The target is a BON domain-containing protein from Chitinophagaceae.

Target sequence: MSSSDFDKHSEELQEKVRLSREAFEIATQLGMKLRTRFQIADLNVAATIQQELVITGRIKSETEREEIMQFLYTEMPGWHINLNLSSVQE

Starting nanobody, numbered sequentially along the chain: QVQLQESGGGLVQAGGSLRLSCAAAGRPLSSYNVGWFRQAPGKEREFVGTMRQINDRTYYADSVKGRFIISRDNAKNTVYLQMNSLKPEDTAVYYCAATESLLRGPSSYSYWGQGTQVTVSS

Predicted starting complex, target first:
Amino acid sequence: MSSSDFDKHSEELQEKVRLSREAFEIATQLGMKLRTRFQIADLNVAATIQQELVITGRIKSETEREEIMQFLYTEMPGWHINLNLSSVQE
Amino acid sequence: QVQLQESGGGLVQAGGSLRLSCAAAGRPLSSYNVGWFRQAPGKEREFVGTMRQINDRTYYADSVKGRFIISRDNAKNTVYLQMNSLKPEDTAVYYCAATESLLRGPSSYSYWGQGTQVTVSS
């Protein structure tokens, strides 16, 4: 591995670390916003460096699921959203 | 803490170009993630694009990707939106906004300009 190749590899690793920190912060901030705006029991939010969001929890109805999905599209354009909410009524 | 002022809006023919400016006072724009949003009459405010504070990495809405370019001049404390290949559906009031948040929605932006009108005629 040449010196130039080593430097490029090191920069790629540093970028992945940076992206991981940002993903964690995104999940934290988004989780706080979701708890403020919706009634979601056992809410968990995870974010990946591939710009994927995984959201789990329990809601009262499918109407709320649609509202939450629309909010997430507005809040995180460009992210892939995996919304795994279970409904007590359905 | 930071005051934002957009300029550069106006009337332009379809296919034309326009460059918007967002000048900041009070704090350096380099301390913020900067976003551009737009609002057409009767519609909700729409995300256009964002530039990250740390590495100037940009992200654009699919509707403007490849046509709009965000850039920054830290010496002038100004962010630009270069709009190329304009279409009538780009007609809107354009806003710049700043945030310390990593979320991209308008409710996550703390500081907003007053907006500048862009009208694209066919």

All structures and binding changes described here come from computer prediction rather than laboratory measurement.

## Mutant 1

If the nanobody's Ser108 were changed to Asp, would it lose grip on the target? Yes, its predicted grip loosens. This CDR3 serine hydrogen-bonds to target Lys33 and Glu75. Aspartate forms a salt bridge with Lys33 but puts a negative charge beside Glu75, and that repulsion may outweigh the gain. The starting design remains the baseline.

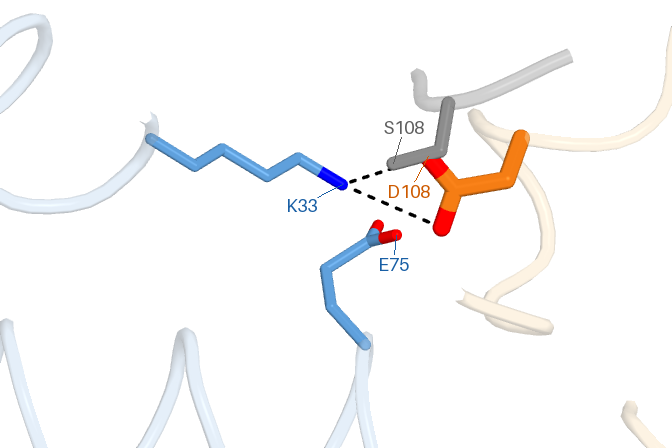
Ser108 to Asp near target Lys33 and Glu75, with the old side chain gray, the new one orange and target residues blue. Throughout, dashed lines are the polar contacts of just the one model drawn; only those that persist from model to model count as bonds in the text.

## Mutant 2

Do Asn55 to Val and Leu103 to Phe together favour binding or disfavour it? They strongly disfavour it, and no reliable complex is predicted. Asn55, in CDR2, only grazes target Glu15, whereas Leu103, in CDR3, nestles among target Ile26, Gln29, Leu30, Lys33, Glu75 and Met76. A rigid ring may not fit there, though neither mutation is tested alone.

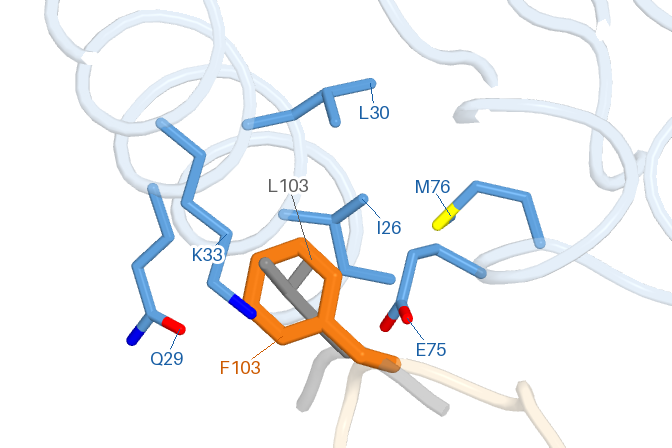
Leu103 to Phe among target Ile26, Gln29, Leu30, Lys33, Glu75 and Met76.

## Mutant 3

Does Pro106 to Leu leave binding unchanged? No, predicted binding falls sharply, leaving no dependable pose. The proline hardly meets target Thr74, so contacts do not explain this. Its ring may instead hold CDR3 in shape.

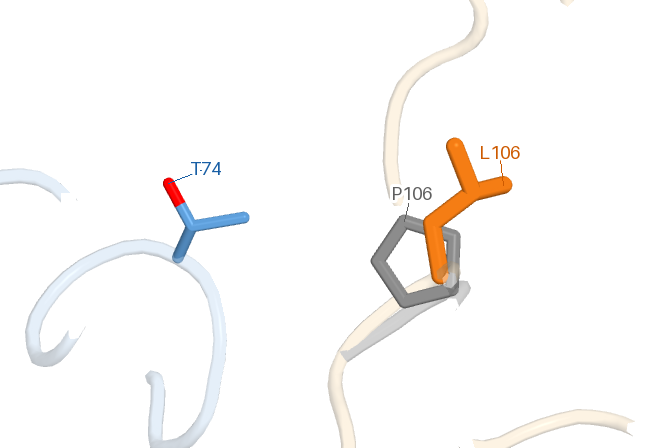
Pro106 to Leu beside target Thr74.

## Mutant 4

Would combining Arg57 to Tyr, Leu103 to Phe and Arg104 to Phe give a better binder than the baseline? No, a far worse one is predicted, without a credible pose. In CDR2, Arg57's salt bridge to target Glu15 is forfeited. In CDR3, the mutations disturb both Leu103's packing and Arg104's hydrogen bonds to target Gln51 and the Pro77 backbone. The blame cannot be divided.

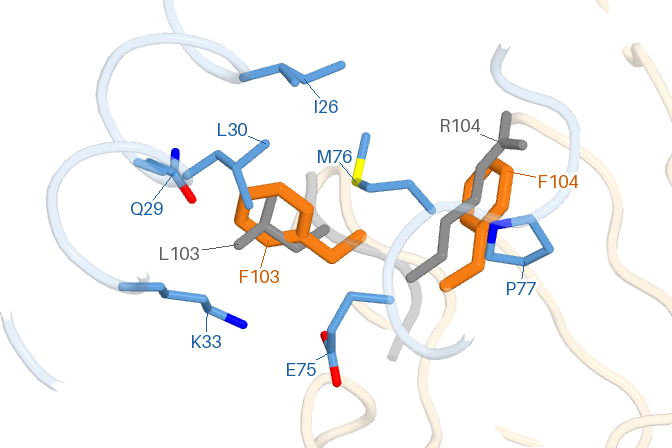
Leu103 to Phe and Arg104 to Phe near target Ile26, Leu30, Glu75, Met76 and Pro77.

## Mutant 5

Is Ser107 to Pro harmful or helpful to the complex? Very harmful in this baseline, with no trustworthy pose predicted. The CDR3 serine hydrogen-bonds to target Lys33, Arg37 and Glu75. Proline has neither a hydroxyl nor a backbone NH, and here the loop may depend on those bonds.

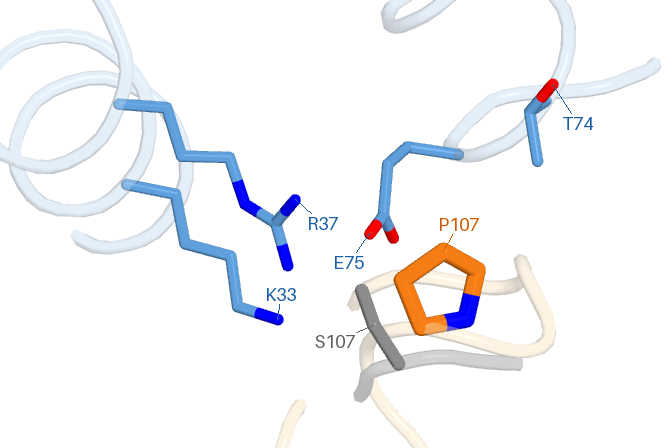
Ser107 to Pro near target Lys33, Arg37, Thr74 and Glu75.

## Mutant 6

If Leu102 became Ser, would the nanobody lose grip? Yes, its modelled grip weakens. This CDR3 leucine lies against Glu22, Glu25 and Ile26 on a target helix, with a backbone hydrogen bond to Gln29. Serine still touches Ile26 and hydrogen-bonds to Glu25, but loses the Glu22 and Gln29 contacts. A small polar group probably covers this surface less well.

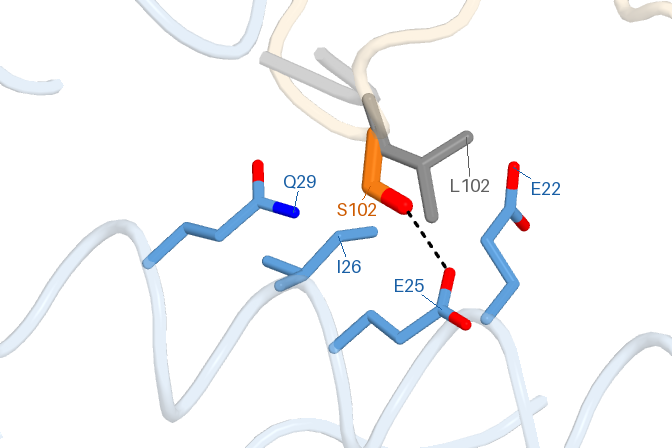
Leu102 to Ser against target Glu22, Glu25, Ile26 and Gln29.

## Mutant 7

Do Asn55 to Glu and Arg104 to Phe favour binding or disfavour it? They favour it in the prediction, and this mutant becomes the baseline. Glu55 gains a salt bridge to target Arg18, although it sits near the like-charged Glu15. Phe104 gives up arginine's bonds to target Gln51 and Pro77, keeps the backbone bond to Glu75, and packs against Met76, Pro77 and Trp79. That nonpolar patch plausibly suits an aromatic ring, but either mutation could supply the gain.

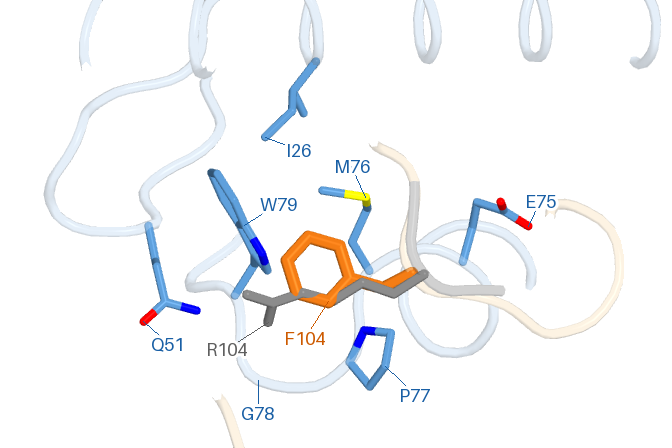
Arg104 to Phe near target Gln51, Glu75, Met76, Pro77 and Trp79.

## Mutant 8

Does Arg57 to Trp leave binding unchanged? No, computed binding drops steeply. In this baseline, Arg57 rests on target Leu19. Tryptophan lies against Arg18 and Glu22 instead, while the nanobody's Ile54 and Leu102 lose touch with Glu22. A flexible, positive side chain seems better suited to this glutamate-rich helix than a bulky ring.

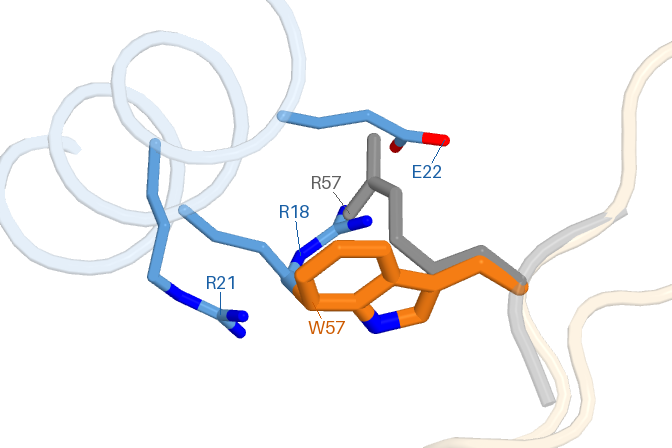
Arg57 to Trp near target Arg18, Arg21 and Glu22, with the old binder superimposed on the new pose.

## Mutant 9

Would Leu102 to Arg, Gly105 to Arg and Ser108 to Asn make a better binder? No, the prediction is much worse and yields no reliable pose. These CDR3 positions supply, respectively, packing on the target helix, a backbone bond to target Glu75, and hydrogen bonds to Lys33 and Glu75. The long arginines may crowd the interface, but no single cause is isolated.

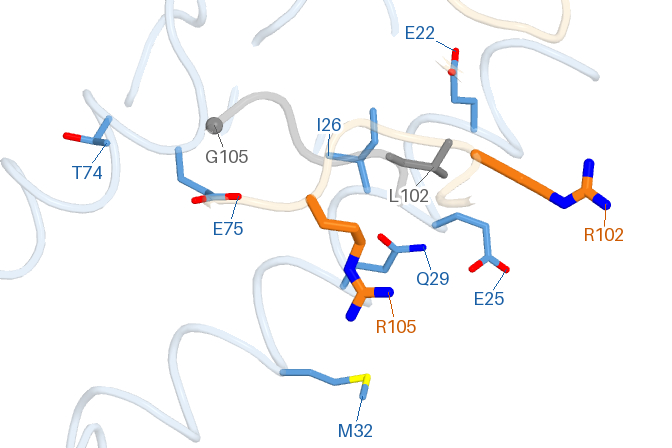
Leu102 to Arg and Gly105 to Arg near target Glu22, Glu25, Gln29 and Glu75, with the mutant superimposed on the earlier pose.

## Mutant 10

Is Leu103 to Asp harmful or helpful? It is predicted to be severely harmful, with no convincing complex. Leucine packs against target Gln29, Leu30, Lys33 and Glu75. Aspartate would probably bury a negative charge beside Leu30 and Glu75, a cost that nearby Lys33 apparently cannot repay.

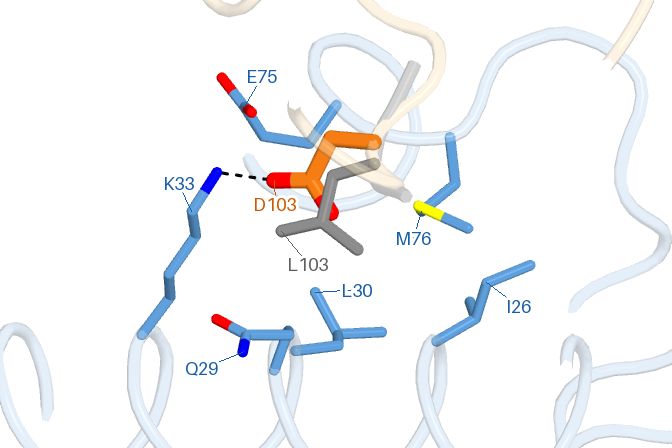
Leu103 to Asp among target Ile26, Gln29, Leu30, Lys33, Glu75 and Met76.

## Mutant 11

With both Leu103 to Asp and Gly105 to Asn, would the nanobody lose grip? Yes, its expected grip loosens greatly, and the pose is again uncertain. Asparagine adds bulk where the glycine backbone bonds to target Glu75. Since Asp103 is so damaging alone, this shows only that Asn105 does not rescue it.

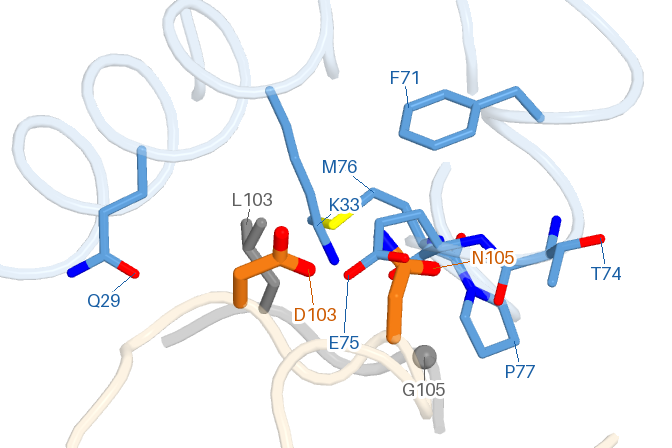
Leu103 to Asp and Gly105 to Asn near target Gln29, Lys33, Thr74 and Glu75, with the mutant overlaid on the earlier pose.

## Mutant 12

Does Ile54 to Ser favour binding or disfavour it? It favours predicted binding and joins the baseline. This CDR2 isoleucine packs on target Arg18, Leu19 and Glu22, whereas serine makes no lasting contact. Its neighbours gain, however: Arg57 forms a salt bridge with target Glu22, and Tyr59 hydrogen-bonds to it. Removing nonpolar bulk may let polar partners reach that glutamate.

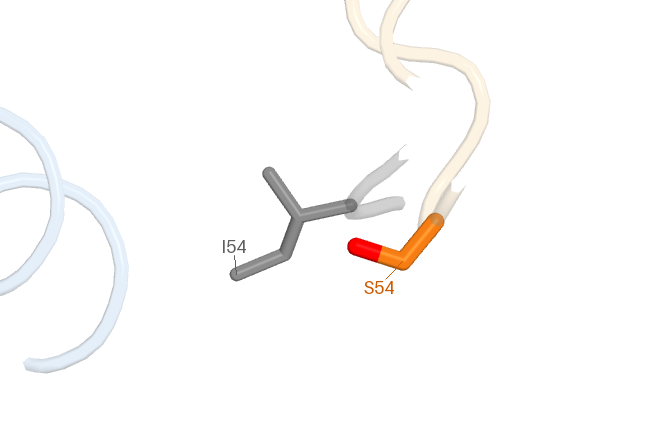
Ile54 to Ser, with the old binder overlaid on the new pose and no target residue close enough to draw.

## Mutant 13

Do Tyr59 to Asn, Leu102 to Gln and Ser107 to Trp leave binding unchanged? No, modelled binding falls drastically, with no dependable pose. Tyr59 reaches target Glu22 and Gln51, Leu102 covers Glu25, Ile26 and Gln29, and Ser107 bonds to Lys33 and Glu75. Shorter reach, added polarity or excess bulk could each be responsible.

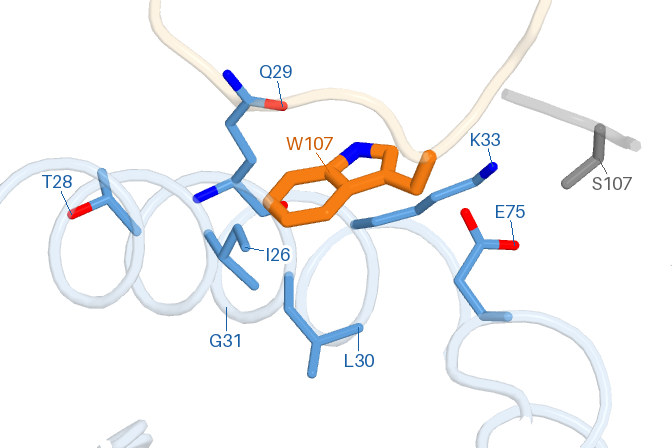
Ser107 to Trp near target Gln29, Leu30, Lys33 and Glu75, with the mutant placed on the earlier pose.

## Mutant 14

Would Arg57 to Ile, Leu102 to Val and Gly105 to Ser give a better binder? No, a much poorer one is predicted. Ile57 packs on the target helix but cannot keep arginine's salt bridges to Glu15 and Glu22. Val102 retains packing but loses the backbone bond to target Gln29, while Ser105 keeps its backbone bond to Glu75. The lost charge is a plausible cause, though not an isolated one.

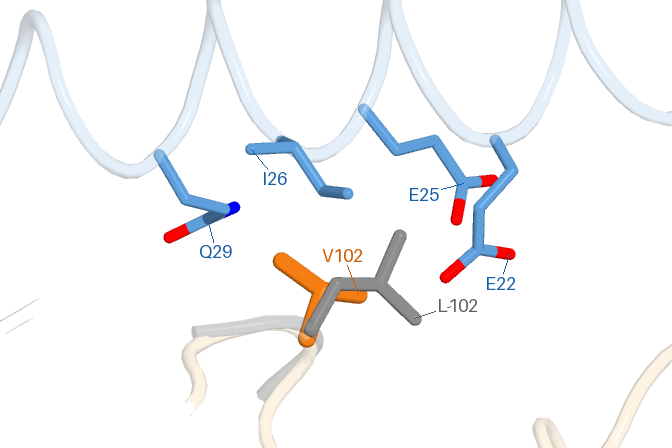
Leu102 to Val against target Glu22, Glu25, Ile26 and Gln29.

## Mutant 15

Are Arg57 to His and Leu102 to Gln harmful or helpful? Very harmful by prediction, leaving no credible pose. Histidine, shorter and mostly neutral, is unlikely to bridge target Glu15 and Glu22, and glutamine puts a polar amide by target Ile26. Either could matter.

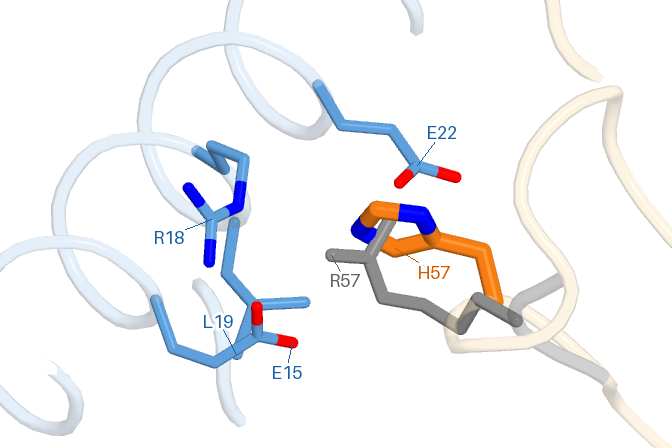
Arg57 to His near target Glu15, Arg18, Leu19 and Glu22, with the mutant placed on the earlier pose.

## Mutant 16

With Glu55 to Phe, Leu102 to Pro and Ser107 to Pro, would the nanobody lose grip? No, its predicted grip tightens, making this the baseline. Phe55 packs on target Arg18, which glutamate now only brushes. Pro102 keeps the packing on target Glu25, Ile26 and Gln29 without the backbone bond. Pro107 trades hydrogen bonds for packing on target Thr74 and Glu75, and Leu103 regains contact with Ile26 and Met76.

The prolines may stiffen CDR3 in a suitable shape, but no mutation can be credited alone. Ser107 to Pro was very harmful in the starting design, so its effect appears to depend on context.

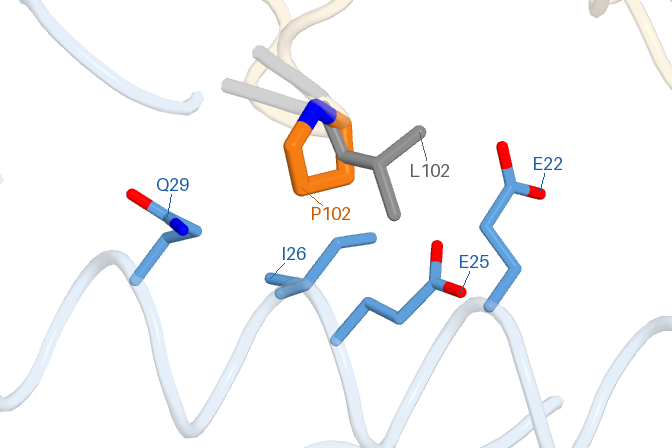
Leu102 to Pro against target Glu22, Glu25, Ile26 and Gln29.

## Mutant 17

Does Arg52 to Gln favour binding or disfavour it? It heavily disfavours computed binding. This CDR2 arginine forms a salt bridge with target Glu22. Glutamine keeps the packing and offers a hydrogen bond, as does Tyr59, yet neutral partners apparently cannot replace the charge.

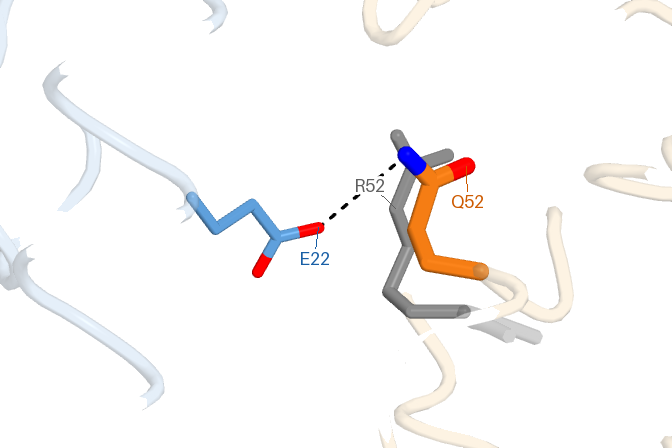
Arg52 to Gln beside target Glu22.

## What the target wants

The best design is mutant 16, which carries Ile54 to Ser, Asn55 to Phe, Leu102 to Pro, Arg104 to Phe and Ser107 to Pro relative to the start. It is predicted to bind far better, with a confidently modelled interface.

Final sequence: QVQLQESGGGLVQAGGSLRLSCAAAGRPLSSYNVGWFRQAPGKEREFVGTMRQSFDRTYYADSVKGRFIISRDNAKNTVYLQMNSLKPEDTAVYYCAATESPLFGPPSYSYWGQGTQVTVSS

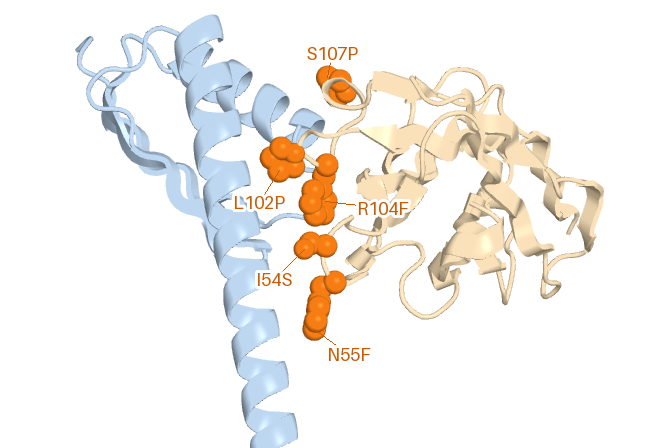
The final complex, with the target pale blue, the binder pale orange and side chains that differ from the start as orange spheres.

In CDR2, the predictions favour arginines at 52 and 57, facing target Glu22 and Glu15, and a small serine at 54. Phe55 against target Arg18 is supported only in combination.

In CDR3, they favour nonpolar packing: Leu103 against target Ile26, Leu30 and Met76, and Phe104 on Met76, Pro77 and Trp79. Phe104 and the prolines at 102 and 107 also appear in improved designs only alongside other mutations. Gly105, bonded through its backbone to target Glu75, is best kept, as are Pro106 and Ser108.

The predictions argue against removing either CDR2 arginine, placing a polar side chain at 102, or putting a negative charge at 103 or 108, close to target Glu75.